# Designing a nanobody against a bacterial ester cyclase

The target, a bacterial ester cyclase: MRRFIDEVWNKGNVDVADEIFHPEASSPSAPALPLGAEGVKFIVKMMRDAFSDYWMEITHIVAEDDRVAARFRQGGTHDGDLMGIAPTGKKVEWTEIGVLRIADGKVVESWYDVDMLGLMGQLGVGGSGGGN

The starting nanobody, numbered sequentially rather than by an antibody scheme: QVQLQESGGGSVQAGGSLTLSCAASGYTDYVVRMGWFRQAPGKENEGVAAIFVIFNDPTYADSVKGRFTISRDNAKDTVYLRMNSLKPEDTAIYYCASYTRNPTTGKNKEYWGQGTQVTVSS

Modelled complex:
């Protein structure tokens, strides 16, 4: 887990994800993502393009049997396009919980819950009147 | 070629309900956000509701919270807007929009439908 966060998310070495994820790893909580490492690579690239000073840290990590669960803090300055949202210049911080199932030393399933409402609220999107 | 086609518009009395659909096809990049915008005569374009496709999280304008619900069919590139408790001020042309991102180059693109009229009489 810690190497994944440090290399892929914090440094942008997205090809490290190919060593960590099974080629057919699924994301049941985000079924629109492609299988394997391609989904996580897409998300990391998107976040790092949107937040030039992007960072992520593990706040809690637990393991039981073949599952690893972690809570994350992440943040940055919104200075790039984020899913069609023009740069706001705001410095933001939001949380995420992830659960990974491991088989044969590789991630085979992942579940994510991201505080998107908190993020969008800090950016001034969605909770206020008027347009997006 | 990306195409967005709205349907489900029409006329309804105040307090009524309508459900809009936006069928999308032809994407070559990843869809990251889809949403509904509206424009009443003499007014600026206003965001109504959007869904972040990857996270499946909706957002709403304050004027429609509690009355409108956006949803997406996970198996299809179709987004829906269920509109309840409609008011005369909801009268507008409703446009579907989508935002894509190329997974290799990071290039973003925006696509719009032709619009569907919703008329709410008092």
């Amino acid at each position: 887990m810690r190497r994944f966060i440090d290399e892929v998310w914090n440094k942008g070495n997205v090809d490290v994800a190919d060593e960590i994820f099974h080629p057919e790893a699924s994301s049941p909580s985000a079924p629109a993502l492609p299988l394997g490492a391609e989904g996580v690579k897409f998300i990391v690239k998107m976040m790092r393009d949107a937040f030039s000073d992007y960072w992520m840290e593990i706040t809690h990590i637990v393991a039981e049997d073949d599952r690893v669960a972690a809570r994350f803090r992440q943040g940055g300055t919104h200075d790039g396009d984020l899913m069609g949202i023009a740069p706001t210049g705001k410095k933001v911080e939001w949380t995420e919980i992830g659960v990974l199932r491991i088989a044969d030393g590789k991630v085979v399933e992942s579940w994510y819950d991201v505080d998107m409402l908190g993020l969008m609220g800090q950016l001034g999107v969605g909770g206020s009147g008027g347009g997006n | 070629q990306v195409q967005l086609q709205e349907s489900g518009g029409g006329s309804v009395q105040a307090g009524g309900s309508l459900t809009l659909s936006c069928a999308a096809s032809g994407y070559t990049d990843y869809v990251v956000r889809m949403g509904w915008f509206r424009q009443a005569p003499g007014k600026e374009n206003e965001g109504v509701a959007a869904i972040f496709v990857i996270f499946n999280d909706p957002t709403y304008a304050d004027s429609v919270k509690g009355r409108f619900t956006i949803s997406r069919d996970n198996a299809k590139d179709t987004v829906y807007l269920r509109m309840n408790s409609l008011k005369p001020e909801d009268t507008a042309i409703y446009y579907c929009a989508s935002y894509t991102r190329n997974p290799t180059t990071g290039k973003n693109k925006e696509y719009w439908g032709q619009g569907t009229q919703v008329t709410v009489s008092s």

All structures and binding effects here are computed rather than measured, and they may be mistaken.

## Binder loops around target Met83 and Phe42

How does affinity compare if binder alanine 50 changes to phenylalanine and tyrosine 99 to threonine? It is predicted to be roughly unchanged, and the starting design remains the parent sequence. In CDR2, Ala50 has no steady contact, and Phe50 only grazes target Ser128. In CDR3, Thr99 rests against target Gly84, as the tyrosine does.

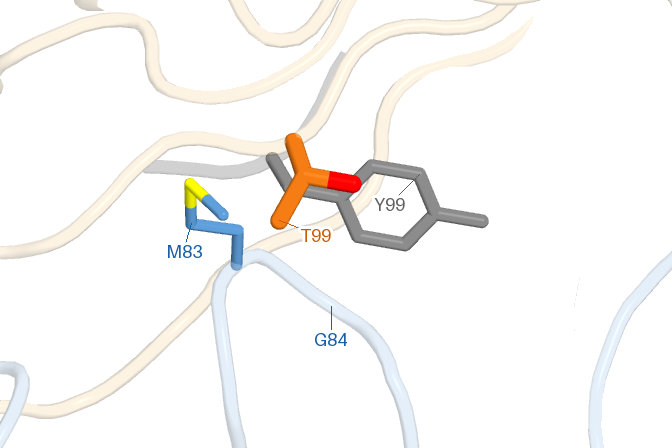
Binder tyrosine 99 to threonine beside target Met83 and Gly84, with the old side chain gray, the new one orange and target residues blue. The close-ups each come from a single predicted structure, whose polar contacts are dashed; the text follows the consensus of the predictions, so the two can differ.

Does changing arginine 33 to tyrosine make a better binder? No, the prediction is a far worse one. This CDR1 arginine lies against target Met83 and Ile85, whereas the variant cannot be placed reliably on the target. A rigid ring may fit poorly where a long, flexible side chain can bend.

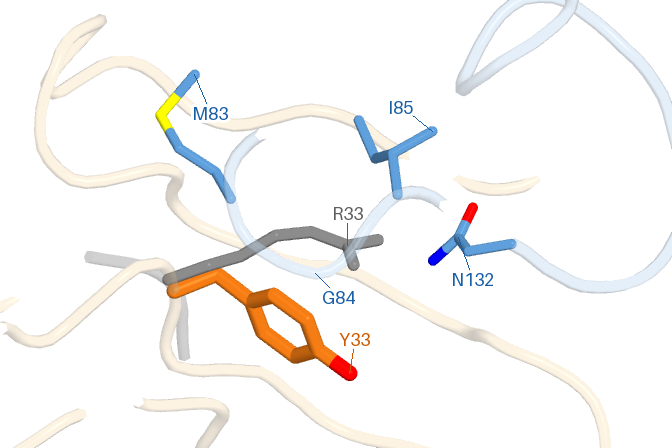
Binder arginine 33 to tyrosine, overlaid on the parent pose, near target Met83, Gly84 and Ile85.

What is the predicted effect of changing binder phenylalanine 55 to asparagine? Decline. The CDR2 ring sits among target Met47, Met83, Val114 and Met116, and the variant has no dependable binding position. A small polar amide is probably a poor match for these hydrophobic neighbours.

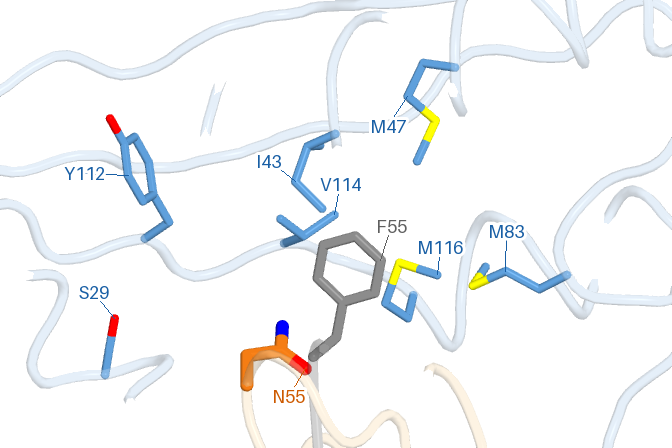
Binder phenylalanine 55 to asparagine among target Met47, Met83, Val114 and Met116.

Does binding fall after changing binder tyrosine 30 to phenylalanine, arginine 33 to serine and phenylalanine 55 to methionine? Yes, it is predicted to fall sharply. In the parent sequence, Tyr30 meets target Pro34 and Phe42, while the other two residues both touch target Met83. The variant's placement is uncertain, and no single replacement can be blamed.

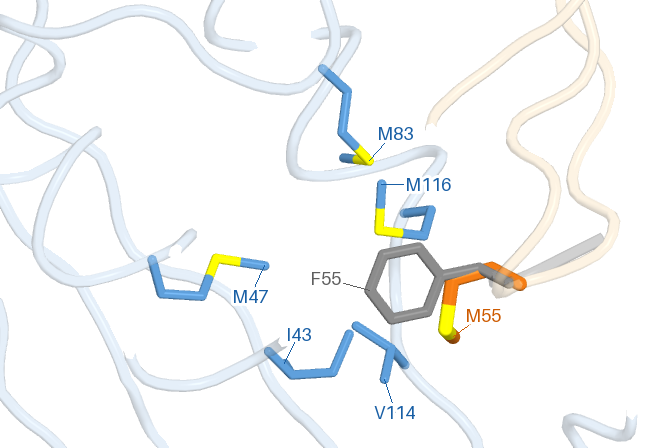
Binder phenylalanine 55 to methionine, overlaid on the parent pose, among target Met47, Met83, Val114 and Met116.

Is changing binder tyrosine 30 to valine an upgrade or a downgrade? It is a predicted upgrade, and this variant becomes the parent sequence. Val30 in CDR1 keeps the contact with target Phe42 but gives up target Pro34, while binder Thr59 gains contact with target Met120. The smaller side chain may let the nanobody settle more comfortably.

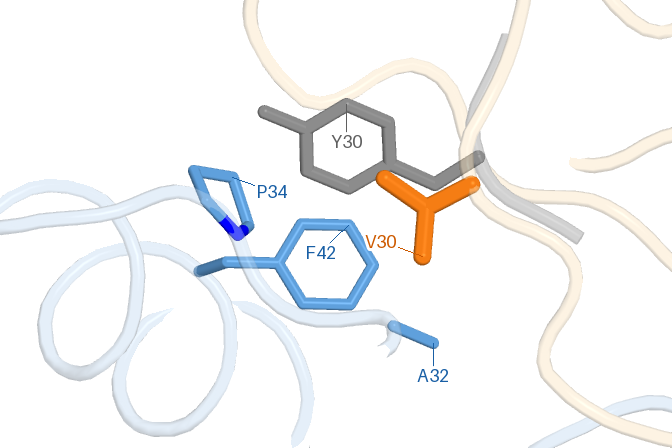
Binder tyrosine 30 to valine beside target Ala32, Pro34 and Phe42.

Should changing binder phenylalanine 55 to arginine strengthen or weaken binding? It is predicted to weaken it greatly. The ring's packing against the target's methionines and Val114 gives way to an uncertain pose. Burying a charge among nonpolar groups is costly, so this result, like the asparagine one, suggests that the site needs a hydrophobic side chain.

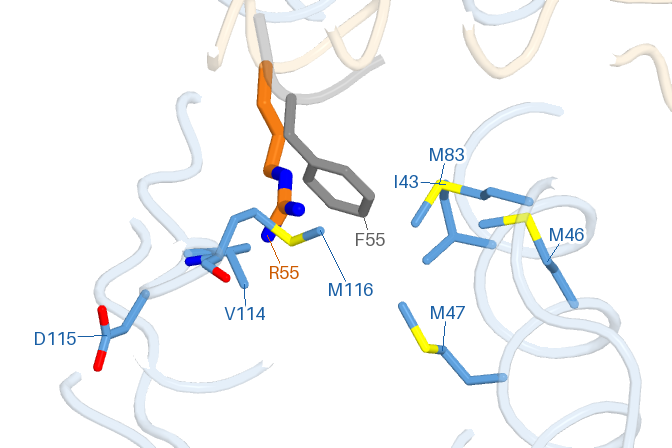
Binder phenylalanine 55 to arginine, overlaid on the parent pose, among target Met47, Met83, Val114 and Met116.

Suppose binder arginine 33 changes to tryptophan, isoleucine 54 to leucine and aspartate 57 to tyrosine: how does affinity compare? Predicted affinity is far lower. In the parent sequence, Arg33 touches target Met83, Ile54 fits against target Leu33, Phe42 and Ile43, and Asp57 meets target Met116. No trustworthy complex emerges for the variant, and the three effects cannot be separated.

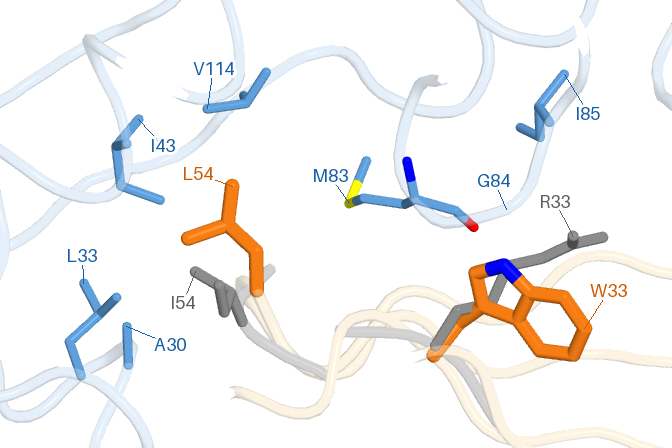
Binder arginine 33 to tryptophan and isoleucine 54 to leucine, overlaid on the parent pose, near target Leu33, Ile43, Met83 and Ile85.

Does changing valine 30 to phenylalanine improve the binder? No, it is predicted to make it worse. Both side chains touch target Phe42, but binder Thr59 loses its contact with target Met120. Valine now outperforms both aromatic residues at position 30, which suggests that a ring there disturbs the wider fit.

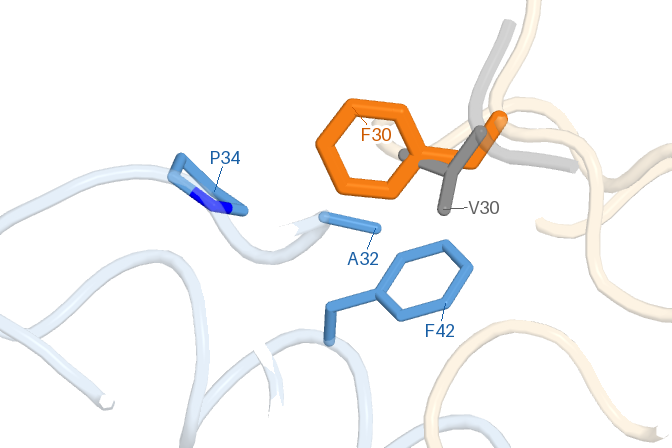
Binder valine 30 to phenylalanine beside target Ala32, Pro34 and Phe42.

## Contacts at target Asp49, Asp81, Met83 and Met116

What word describes the predicted effect of changing binder arginine 101 to proline? Decline, and a steep one. This CDR3 arginine lies along target Phe42 and Met46 and forms a salt bridge with target Asp49. The variant has no reliable pose, perhaps because proline lacks that reach and charge and also constrains the loop.

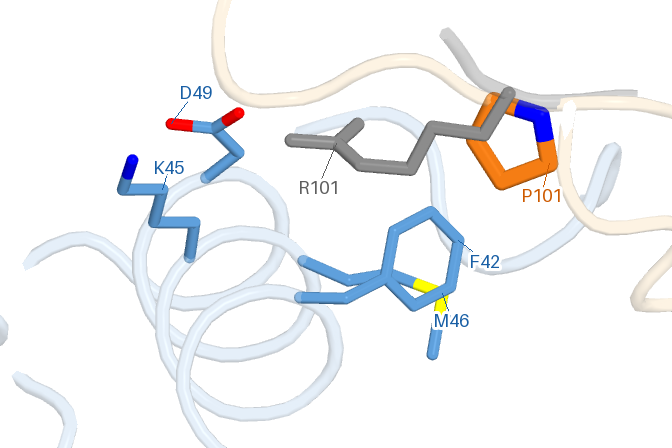
Binder arginine 101 to proline facing target Phe42, Lys45, Met46 and Asp49.

Does binding go down when binder arginine 33 changes to alanine? Yes, predicted binding drops steeply. Arginine reaches target Met83, while the alanine variant finds no convincing placement. Since a small side chain fares badly just as tyrosine does, excess bulk alone is unlikely to explain this position's sensitivity.

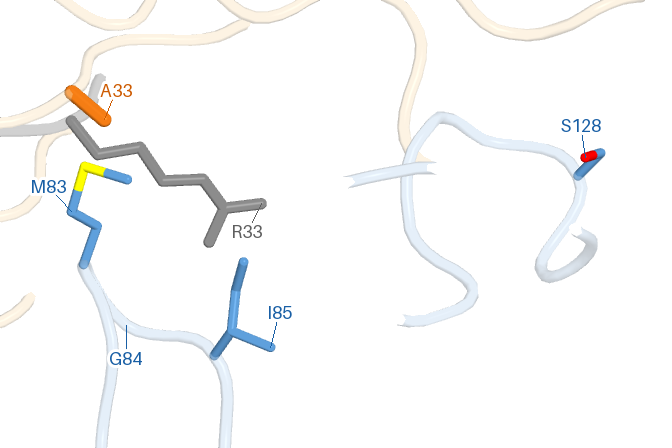
Binder arginine 33 to alanine near target Met83, Gly84 and Ile85.

Is changing binder aspartate 57 to tyrosine and glycine 106 to arginine a step up or down? It is a predicted step up, and both replacements enter the parent sequence. Tyr57 extends the aspartate's contact with target Met116 to Leu117 and Met120, a hydrophobic helical surface suited to a ring. Where Gly106 has no steady partner, Arg106 leans on target Lys45 and forms a salt bridge with target Asp49. The pose also shifts, bringing binder Phe52 and Thr59 against target Val125 and moving binder Phe55 off target Met47. Either replacement could account for the gain.

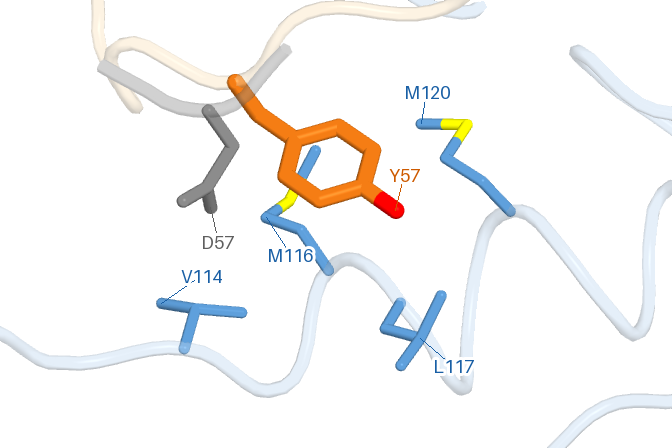
Binder aspartate 57 to tyrosine beside target Met116, Leu117 and Met120.

Is binding stronger or weaker after changing binder asparagine 108 to aspartate? It is predicted to be weaker. Asn108 in CDR3 hydrogen-bonds to target Asp81, whereas aspartate brings one negative charge close to another. The two side chains are similar in size, so repulsion and the lost hydrogen bond are the likely causes.

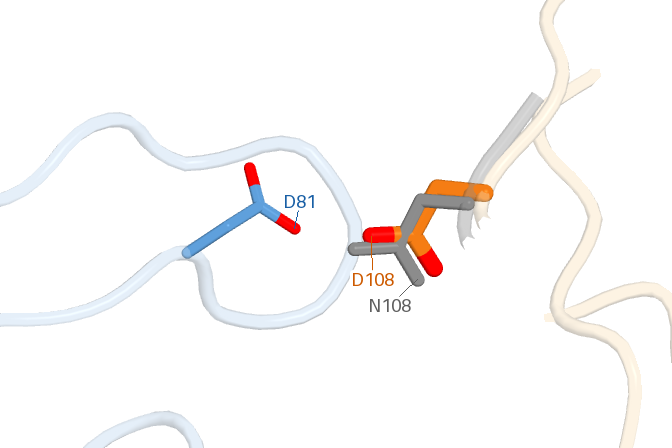
Binder asparagine 108 to aspartate beside target Asp81.

Imagine changing binder alanine 50 to threonine, arginine 101 to tyrosine and asparagine 108 to threonine: what happens to affinity? It is predicted to rise, and all three replacements join the parent sequence. Tyr101 keeps the contacts with target Phe42 and Met46 and trades the salt bridge with target Asp49 for a hydrogen bond. It also rests on target Lys45 and hydrogen-bonds to the backbone of target Lys45 and Met46. Thr108 preserves the hydrogen bond to target Asp81 and adds packing there, while Thr50 loses alanine's faint touch on target Asn132. Position 101 changes most visibly, but its share of the gain is not isolated.

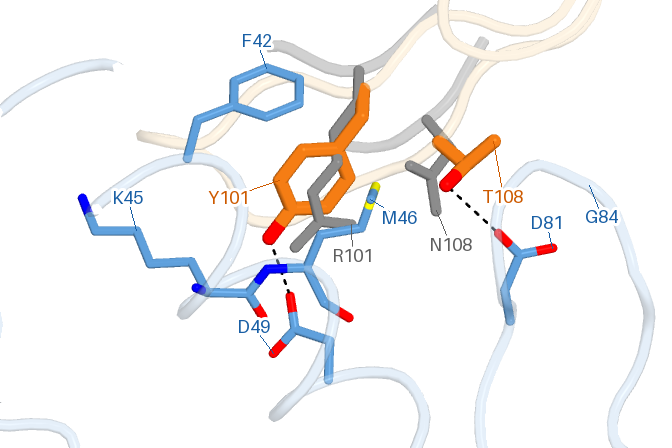
Binder arginine 101 to tyrosine and asparagine 108 to threonine near target Phe42, Lys45, Met46, Asp49 and Asp81.

## Side chains along the target's helices

Does changing arginine 33 to lysine, isoleucine 54 to valine and tyrosine 101 to phenylalanine give a better binder? No, the computed result is far worse, with no dependable pose. Each replacement is conservative, yet lysine alters the residue touching target Met83, valine shortens the one against target Leu33, Phe42 and Ile43, and phenylalanine removes a hydrogen-bonding hydroxyl. Any of these could contribute.

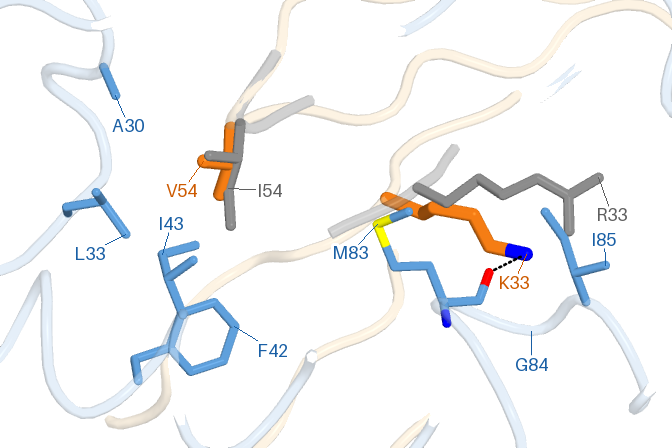
Binder isoleucine 54 to valine and arginine 33 to lysine near target Leu33, Phe42, Ile43 and Met83.

What is expected for binding when binder phenylalanine 55 changes to leucine and tyrosine 57 to tryptophan? Decline. Leu55 retains target Val114 and Met116 but no longer reaches target Met83. Trp57 touches the same residues as tyrosine. Elsewhere, binder Phe52 loses target Val125, while binder Arg33 gains a hydrogen bond to the backbone of target Met83. The lost packing may outweigh that bond, though either replacement could be responsible.

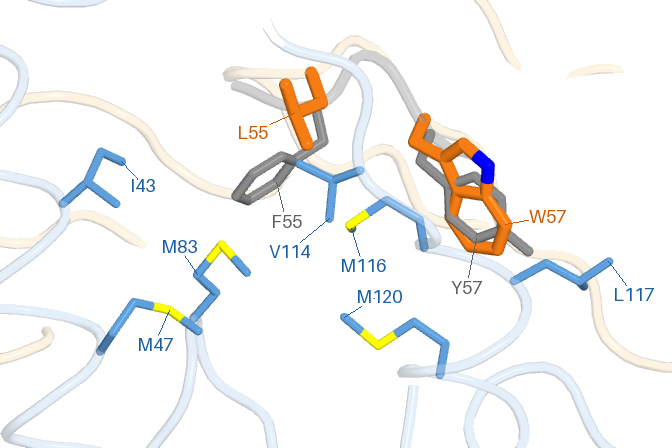
Binder phenylalanine 55 to leucine and tyrosine 57 to tryptophan near target Met83, Val114, Met116, Leu117 and Met120.

Is changing binder valine 32 to isoleucine and tyrosine 101 to alanine an upgrade or a downgrade? It is a large predicted downgrade. Ile32 meets target Phe42 and Met83 just as valine does, but Ala101 keeps only target Phe42 and loses the tyrosine's hydrogen bonds. Binder Arg106 also ends up near the like charge of target Lys45. The contacts point toward position 101, without ruling out a cost at position 32.

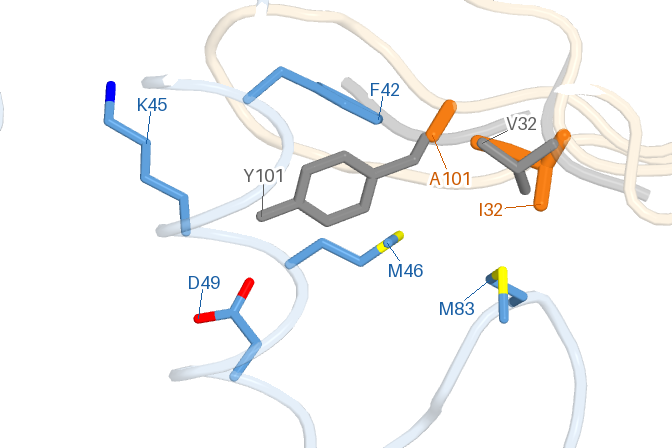
Binder tyrosine 101 to alanine and valine 32 to isoleucine near target Phe42, Lys45, Met46, Asp49 and Met83.

Does changing binder tyrosine 57 to phenylalanine strengthen or weaken binding? Neither: predicted binding stays about the same, and the parent sequence keeps tyrosine. Both rings cover target Met116, Leu117 and Met120, so the hydroxyl appears to add little here.

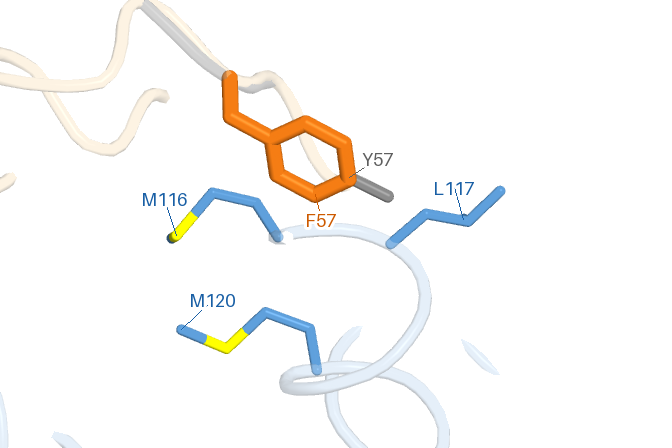
Binder tyrosine 57 to phenylalanine beside target Met116, Leu117 and Met120.

How does affinity compare if the only replacement is binder tyrosine 101 to leucine? Modelled affinity is much lower. Leucine still touches target Phe42 and Met46, but loses the packing on target Lys45 and all of the tyrosine's hydrogen bonds. The bonds from binder Pro103 to target Lys45 and from binder Thr108 to target Asp81 disappear too. Hydrophobic contact alone seems insufficient, and tyrosine may help hold the whole loop in place.

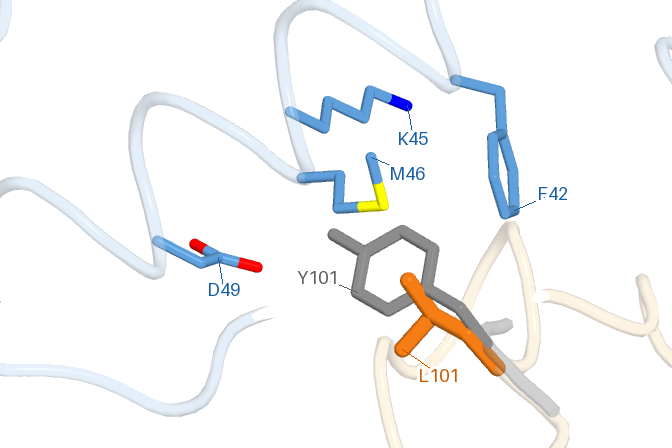
Binder tyrosine 101 to leucine facing target Phe42, Lys45, Met46 and Asp49.

## The whole interface

The best design overall, predicted to bind far better than the starting nanobody: QVQLQESGGGSVQAGGSLTLSCAASGYTDVVVRMGWFRQAPGKENEGVATIFVIFNYPTYADSVKGRFTISRDNAKDTVYLRMNSLKPEDTAIYYCASYTYNPTTRKTKEYWGQGTQVTVSS

It carries tyrosine 30 to valine, alanine 50 to threonine, aspartate 57 to tyrosine, arginine 101 to tyrosine, glycine 106 to arginine and asparagine 108 to threonine. Its interface is modelled with confidence.

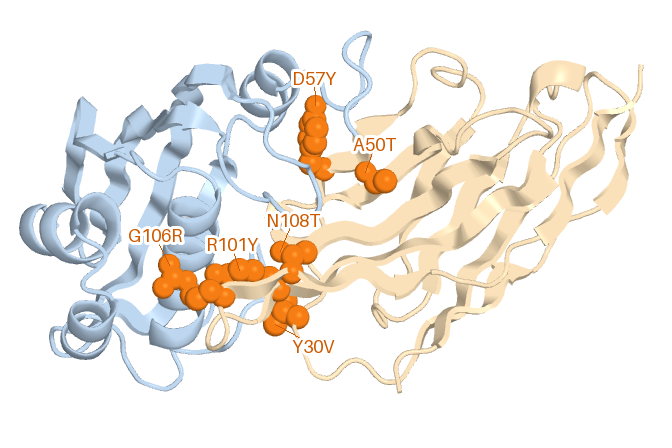
The final complex, with the target pale blue, the binder pale orange and side chains that differ from the start as orange spheres.

Against this target, the predictions favor a hydrophobic CDR2. Binder Phe52 and Phe55 both touch target Met83 and Met116, and binder Ile54 meets target Leu33, Phe42 and Ile43. Tyrosine or phenylalanine at binder position 57 covers the helix bearing target Met116, Leu117 and Met120. In CDR1, they favor a compact valine at 30 beside target Phe42 and arginine at 33 against target Met83, although its modest contacts do not fully explain its importance.

In CDR3, they favor packing combined with polar partners: tyrosine at 101 along the helix from target Phe42 to Asp49, arginine at 106 paired with that aspartate, and a neutral hydrogen-bonding residue such as threonine or asparagine at 108 facing target Asp81. Binder Arg106 and Thr108 are supported only in combination with other replacements.

The predictions argue against an aromatic ring at binder position 30, giving up arginine at 33, a polar or charged residue at 55, proline or an aliphatic side chain at 101, and a negative charge at 108.